# Fitting a helical minibinder to a glycosidase

The site on this glycosidase posed a problem of mixed chemistry. Its strands, loops and a short helical stretch displayed aliphatic and aromatic side chains among polar groups, charges and exposed backbone. A binder covering such a surface has to match its shape while compensating any polar group that it takes away from water.

No experiments informed this work: the structures and the effects on binding were all computational predictions.

Target sequence: MIEKFEGNPVIKPTDVKPSLEGYRVEGAFNPGAVAFGDEVLLLLRVAEGCEPKEGYIRTPIYRFKGGRSYPDIMEFKADDPDVLLKDTRGVVYQGQDYLSTMSHIRIARSTDGLNFTVDEKPFIYPVNETEKYGIEDARVTLIDGNYYINYTVISTDSWATALGITKDFRLLTRICGLIVALEVSPFRDREQG

Starting minibinder, 63 residues: FEELLKLILRALLPFADKFSFEKLMEIAVETLREIQEEFGEDFGNREVSRKELERIFEEVKSS

Folding the sequences together gives this model.
Amino acid sequence: MIEKFEGNPVIKPTDVKPSLEGYRVEGAFNPGAVAFGDEVLLLLRVAEGCEPKEGYIRTPIYRFKGGRSYPDIMEFKADDPDVLLKDTRGVVYQGQDYLSTMSHIRIARSTDGLNFTVDEKPFIYPVNETEKYGIEDARVTLIDGNYYINYTVISTDSWATALGITKDFRLLTRICGLIVALEVSPFRDREQG
Amino acid sequence: FEELLKLILRALLPFADKFSFEKLMEIAVETLREIQEEFGEDFGNREVSRKELERIFEEVKSS
Repeated sequence: MIEKFEGNPVIKPTDVKPSLEGYRVEGAFNPGAVAFGDEVLLLLRVAEGCEPKEGYIRTPIYRFKGGRSYPDIMEFKADDPDVLLKDTRGVVYQGQDYLSTMSHIRIARSTDGLNFTVDEKPFIYPVNETEKYGIEDARVTLIDGNYYINYTVISTDSWATALGITKDFRLLTRICGLIVALEVSPFRDREQG
Repeated sequence: FEELLKLILRALLPFADKFSFEKLMEIAVETLREIQEEFGEDFGNREVSRKELERIFEEVKSS
């Protein structure tokens, strides 16, 4: 059960440790709260970009190697003619989109509902290529001791819905049946010569 | 059981015009099966008829 707070707990980007050295937190958005034991938890949508570097355009990315997922920085020389500015949202390079910011879900915790401490690591973040453009809009439902979290996966031409389950907000078990539904969404390119 | 099914169908609602009802039902049933296997949940030997799924889906759409 999600309850309203008295007042407006404000978590600022400066209250959030970046996921990677060289990242910059651009926003932290609080869609709601959930009670867990004696704590109140916020599932924050945290948007991250990269610290600027003169002469370069830098974008956050997630890499998937050896069964691991980790954040990284993609750098493009600003004067490279093959780097196409799309607008303020990012660039296109060799037919691939690279976004200026990328979001994930981060937990903030409080025992008094007023003073929150933000976890140092993401809670829900891209773990495969289907999720590589970010995670947004987590919603929590408690059913028989299990916390079901419905969240949005951002893809190239659309978005998809996903479901995960946690008992303790430390481990999230992703439900692959719903993720399979994302793999049939219509974001394929069509090329005719 | 019904609460979980409603949760799954609500999550699938935005795709109602992209997939046939049969495909959405297939996804919902497979999702329930996976949850049962992963978490040891015992839904009993409950079977979900097409009519029951349709009823619940309409309820979710109108809420």

In the starting model, the binder's first helix lay across target strands bearing I143, Y148 and W159, while its second helix reached target I165 and the stretch from T173 to A181. Each candidate was made from the best design so far, called the parent, and compared with it. All mutations were in the binder.

## Candidate 1: L7K and E34Q

L7, in helix 1, rested against target Y148. E34, in helix 2, touched target I175 and C176 and hydrogen-bonded to the backbone of C176 and G177. With lysine and glutamine in their places, predicted affinity fell sharply, and the parent was kept.

No reliable pose emerged. Putting a charge at a nonpolar contact was a plausible cause, but the two mutations could not be judged separately.

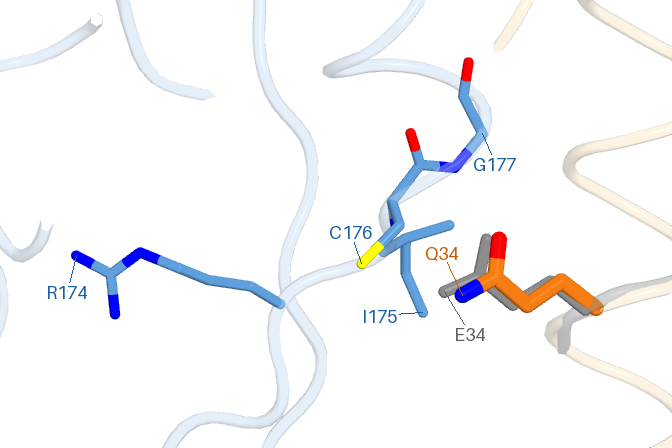
E34Q, overlaid on the parent's pose near target R174, I175, C176 and G177, with the old side chain gray, the new one orange and target residues blue. Throughout, dashed lines are the polar contacts of just the one model drawn; a bond that most other predictions lack is treated as absent in the text.

## Candidate 2: L4F and I35L

L4, in helix 1, contacted target I143 and Y148, and I35, in helix 2, met target Y148, I165 and I175. This candidate was predicted to bind more weakly and was set aside.

Its placement was uncertain. Both mutations preserved hydrophobic character, so a larger ring or a shifted branch may have spoiled the fit around Y148.

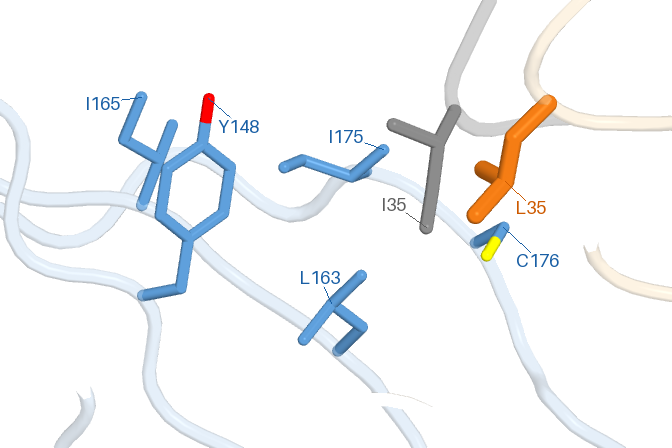
I35L among target Y148, L163, I165, I175 and C176.

## Candidate 3: E38N

E38, in helix 2, lay against target T173. Substituting the shorter, neutral asparagine left predicted affinity about the same, and the parent stayed.

N38 still touched T173, suggesting that this contact did not depend on a negative charge.

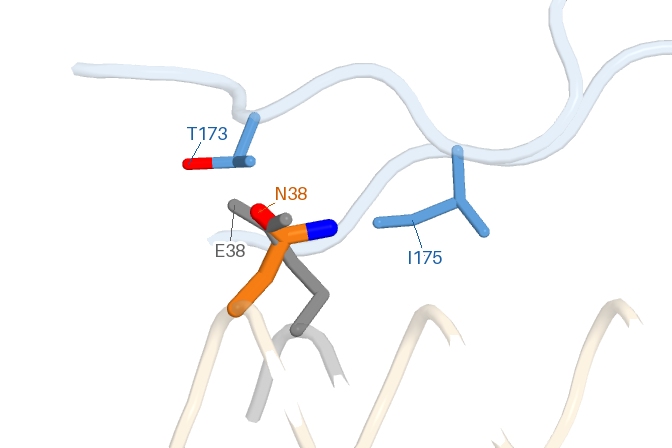
E38N beside target T173 and I175.

## Candidate 4: E34G

Glycine removed the side chain that lay along target I175 and C176 and bonded to the backbone of C176 and G177. Predicted affinity was lower, so E34 was retained.

G34 only grazed I175, the hydrogen bonds disappeared, and binder P14 lost its contact with target W159. The missing interactions probably mattered, although glycine's flexibility can also destabilize a helix.

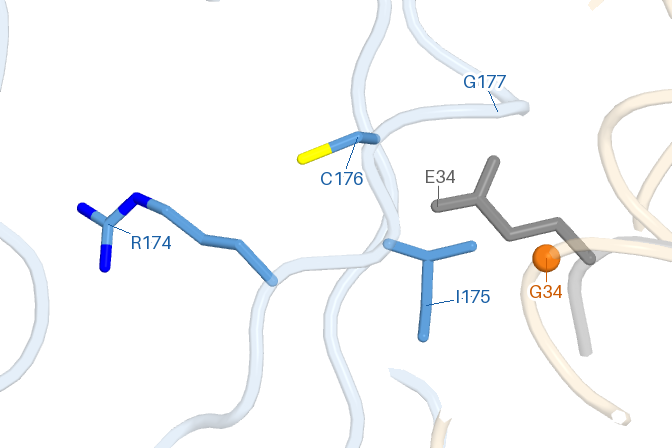
E34G beside target R174, I175, C176 and G177.

## Candidate 5: F39D

The ring of F39, in helix 2, contacted target I165, K167 and T173. With aspartate there, the binder was predicted to bind more weakly, and the mutation was dropped.

The complex could not be modelled with confidence. A nearby lysine does not guarantee a salt bridge, and a short, charged side chain was probably a poor partner for I165.

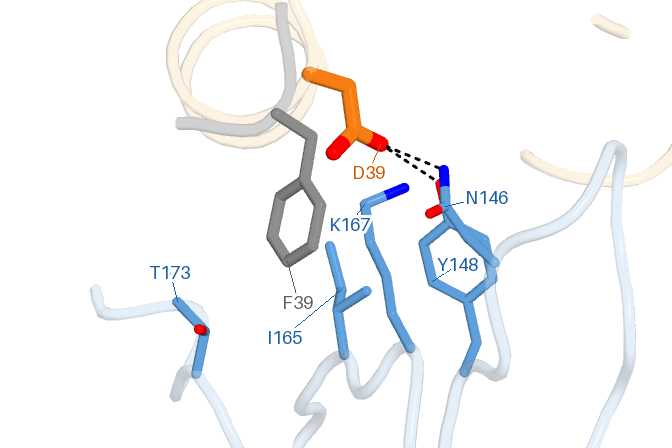
F39D near target N146, Y148, I165, K167 and T173.

## Candidate 6: A11S

A11, in helix 1, made only glancing contact with target N150, T161 and L178. Serine brought essentially no change in predicted affinity and was not adopted.

Its hydroxyl did hydrogen-bond to N150. Such a bond replaces bonds to water, which may explain why it gave no net gain.

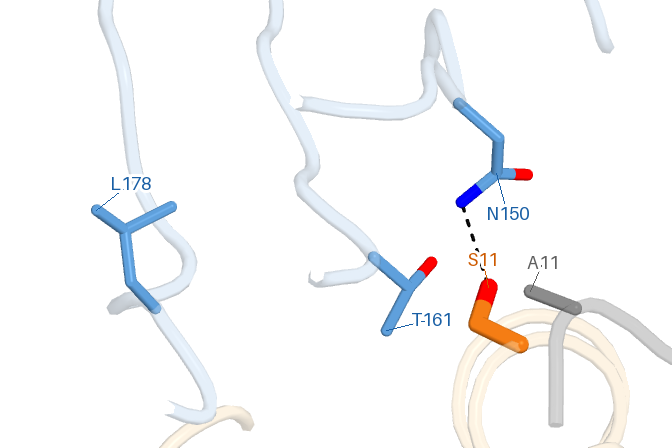
A11S facing target N150, T161 and L178.

## Candidate 7: L7R and F19L

L7 touched target Y148, while F19, in the loop after helix 1, touched target V184. Predicted affinity was far lower after these mutations, and neither was kept.

No dependable pose was available to explain the loss. The resemblance to candidate 1 suggested that position 7 tolerated positive charge poorly, though each candidate carried a second mutation.

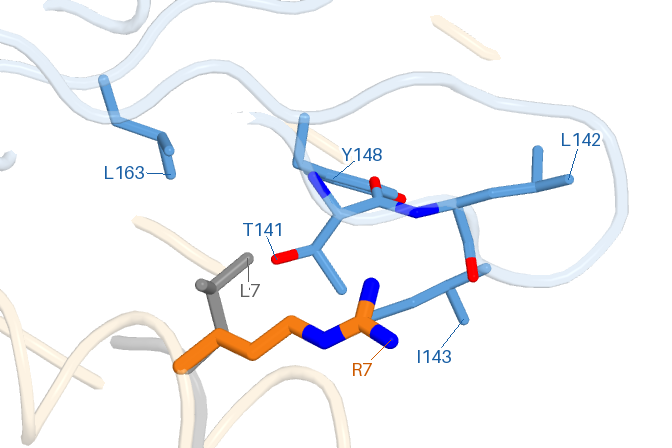
L7R, overlaid on the parent's pose near target T141, L142, I143, Y148 and L163.

## Candidate 8: F39L

Leucine replaced the phenylalanine that sat against target I165, K167 and T173. Predicted affinity rose, and this candidate became the parent.

L39 kept the I165 contact and exchanged the others for target N146, while binder E38 gained contact with target I175. Together with F39D, this suggested that the position suited a nonpolar side chain, with leucine fitting better than a flat ring.

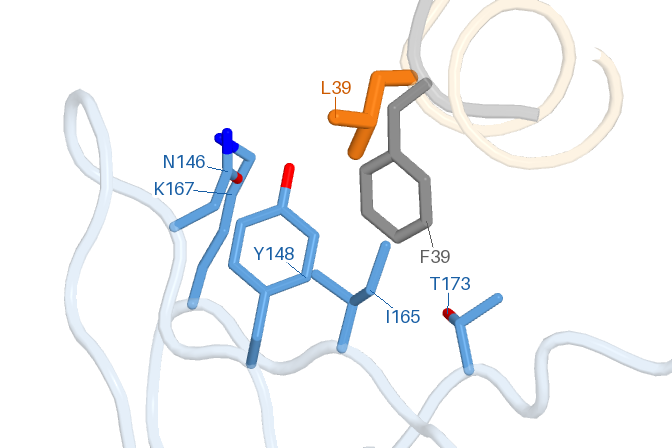
F39L among target N146, Y148, I165, K167 and T173.

## Candidate 9: E38R

E38 now touched both T173 and I175 of the target. Reversing its charge made little difference to predicted affinity, so the parent was unchanged.

R38 preserved those contacts and added a hydrogen bond to the backbone of target R174. The cost of ordering a long, flexible side chain may have offset that bond.

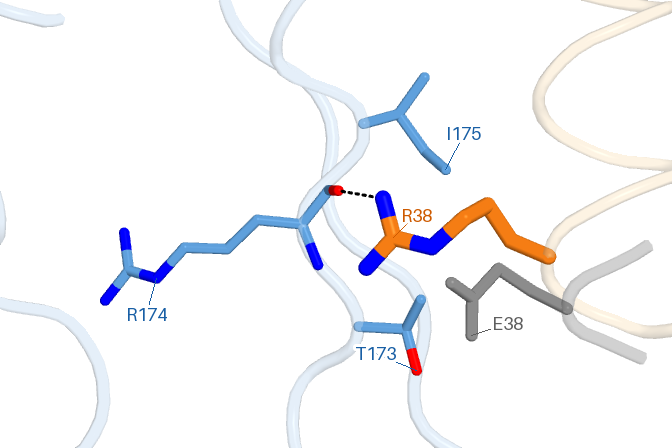
E38R alongside target T173, R174 and I175.

## Candidate 10: L12A

L12, in helix 1, leaned on target L178. When it was trimmed to alanine, predicted affinity fell, and leucine was retained.

A12 no longer reached L178 and merely brushed target T161. Because alanine favors helices, lost hydrophobic contact was a likelier explanation than a weakened helix.

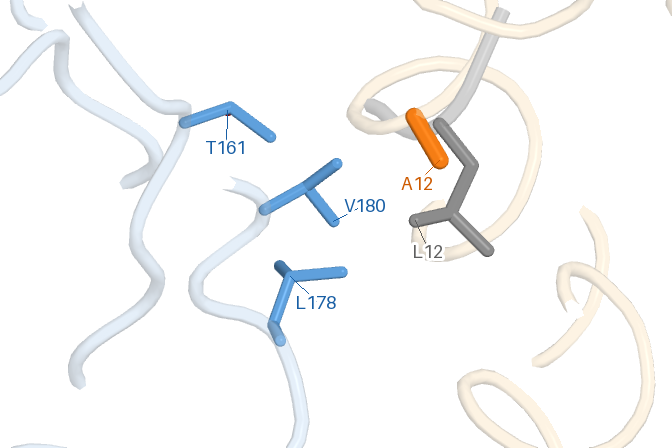
L12A near target T161, L178 and V180.

## Candidate 11: E3R and A11L

In helix 1, E3 contacted target I143, and A11 scarcely reached target N150, T161 and L178. The double mutant was predicted to bind more tightly, and both mutations joined F39L in the parent.

R3 kept the I143 contact and hydrogen-bonded to the backbone of target L142. L11 settled against N150 and T161, apparently filling space that alanine had left; even polar residues offer carbon surfaces for packing. Either mutation, or both, could have produced the gain.

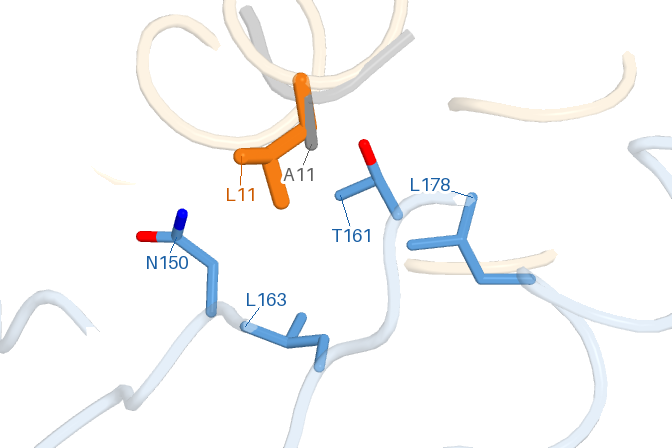
A11L facing target N150, T161, L163 and L178.

## Candidate 12: L7V

Valine shortened the side chain that met target Y148 while keeping it nonpolar. Predicted affinity was lower, and the parent kept L7.

V7 contacted target T141 instead of Y148. This single mutation suggested that reaching the tyrosine mattered, although valine's weaker preference for helices may have contributed.

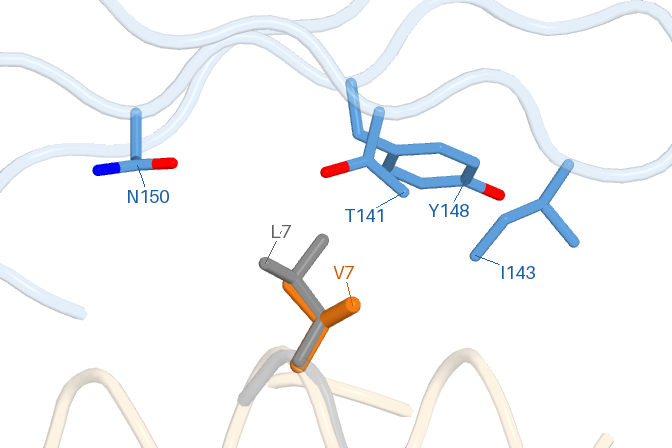
L7V near target T141, I143, Y148 and N150.

## Candidate 13: L11Y

Tyrosine replaced the leucine lying against target N150 and T161. The candidate was predicted to bind much more weakly and was discarded.

Y11 touched N150 and target L163 but lost T161, and binder L7 picked up target T141. Since serine had matched alanine and leucine had been accommodated, the likely difficulty was tyrosine's rigid bulk, perhaps compounded by where it placed its hydroxyl.

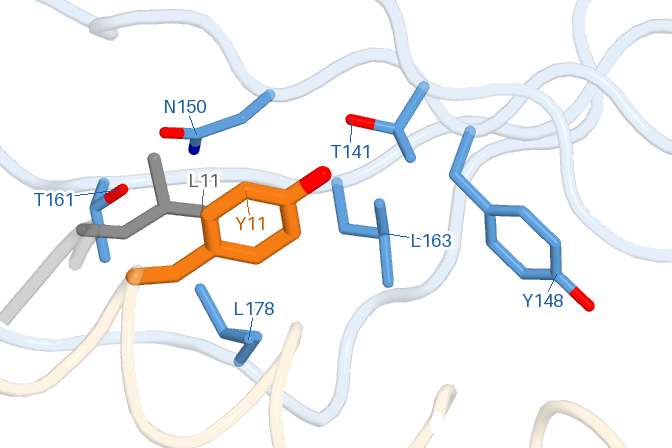
L11Y among target T141, Y148, N150, T161, L163 and L178.

## Candidate 14: K23R and L39F

K23, in helix 2, had no consistent contact with the target, whereas L39 met target N146 and I165. Predicted affinity fell with this pair, leaving the parent in place.

R23 likewise found no lasting partner, and F39 resumed its contacts with target I165, K167 and T173. The reversion probably explained the loss, given the isolated comparison in candidate 8.

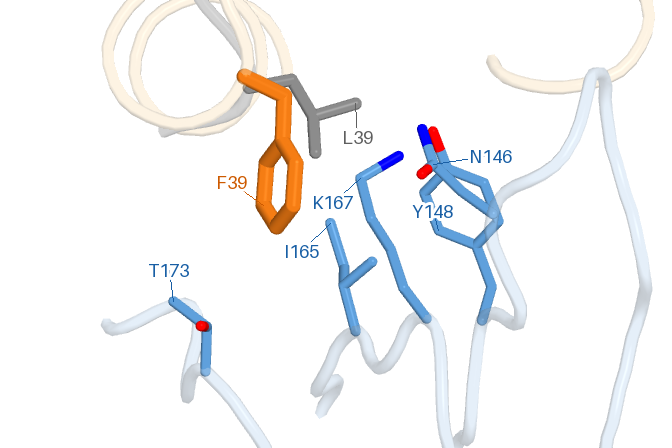
L39F near target N146, Y148, I165, K167 and T173.

## Candidate 15: E38I

Isoleucine put a hydrophobic group where E38 touched target T173 and I175. Predicted affinity held roughly steady, and glutamate stayed.

I38 contacted only T173. Acidic, neutral polar, basic and nonpolar residues had now fared similarly here, implying that this side chain contributed little.

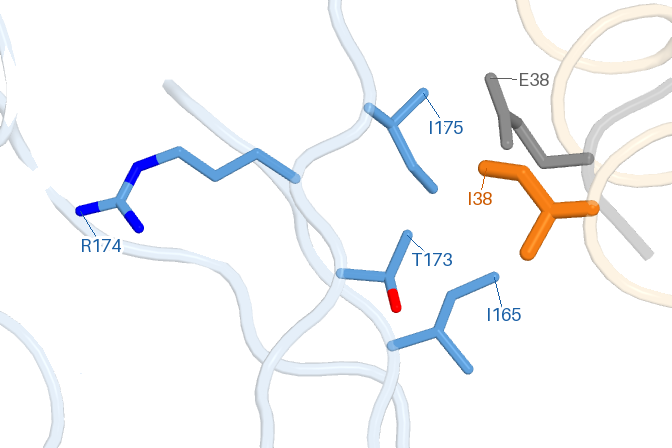
E38I beside target I165, T173, R174 and I175.

## Candidate 16: F19Y and V29E

In this parent, loop residue F19 only skimmed target A181 and L182, and V29, in helix 2, made no persistent target contact. Predicted affinity was higher with both mutations, and the candidate became the parent.

Y19 nestled against target V180 and L182 and hydrogen-bonded to the backbone of A181, while E29 remained unengaged. Elsewhere, binder K18 and D42 formed salt bridges with target E183 and K167, respectively, and binder I27 met target L178. Tyrosine offered the more direct explanation, but an indirect effect of V29E could not be excluded.

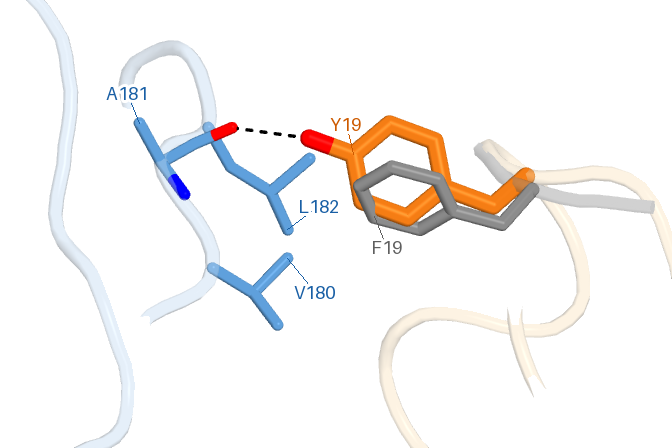
F19Y near target V180, A181 and L182, with the previous binder overlaid on the new pose.

## Candidate 17: L7F and I8L

L7 rested on target Y148, and its helix 1 neighbor I8 lightly touched target L178. Mutating both left predicted affinity about level, so the parent was kept.

F7 retained Y148 and spread across target T141, I143 and L163, while L8 just reached L163. The broader contact brought no evident gain, and the contacts did not reveal why.

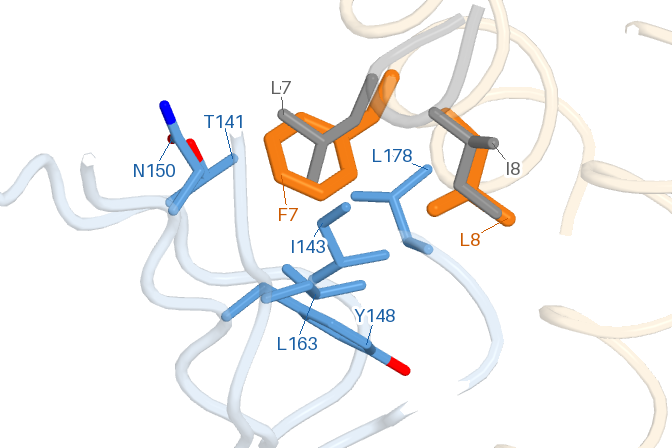
L7F and I8L near target T141, I143, Y148, N150, L163 and L178.

## The resulting design

Candidate 16 was the best overall. It carried E3R, A11L, F19Y, V29E and F39L, its interface was modelled with confidence, and its predicted affinity was far higher than that of the starting binder.

Final sequence: FERLLKLILRLLLPFADKYSFEKLMEIAEETLREIQEELGEDFGNREVSRKELERIFEEVKSS

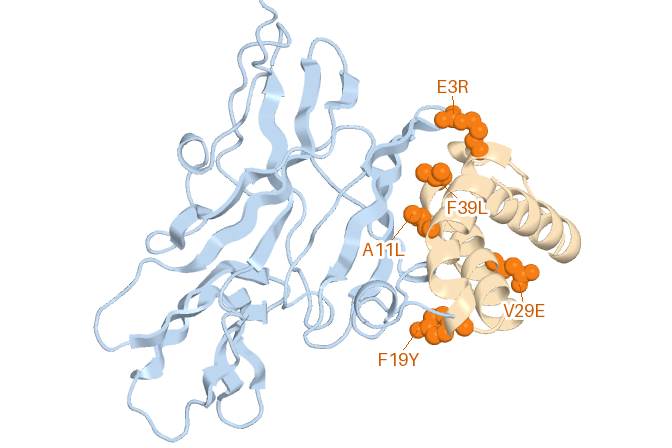
The final complex, with the target pale blue, the binder pale orange and the side chains that differ from the start shown as orange spheres.

## What the predictions favored

Along helix 1, the predictions favored nonpolar side chains of suitable reach: leucine at 7 against target Y148, at 11 against target N150 and T161, and at 12 against target L178. Phenylalanine at 7 was tolerated alongside I8L. Binder L4 covered target I143 and Y148, and F15, which was never varied, covered target W159, T161, V180 and L182. On helix 2, the preferred design placed aliphatic I35 and L39 against target I165.

The favored polar contacts included bonds to the target's backbone, from binder E34 to C176 and G177, R3 to L142, and Y19 to A181. The benefits of R3, L11 and Y19 were seen only in paired mutations. Binder K18, D42 and R46 formed modelled salt bridges with target E183, K167 and D144, respectively, though their value went untested. Position 38 accepted every chemistry tried.

The predictions disfavored shortening L7 or L12, glycine at 34, aspartate or phenylalanine in place of L39, and especially tyrosine at 11. Positive charge at 7 was probably also something to avoid. Overall, they favored well-fitted hydrophobic side chains supported by backbone hydrogen bonds, and an extra bond or broader contact did not by itself ensure higher predicted affinity.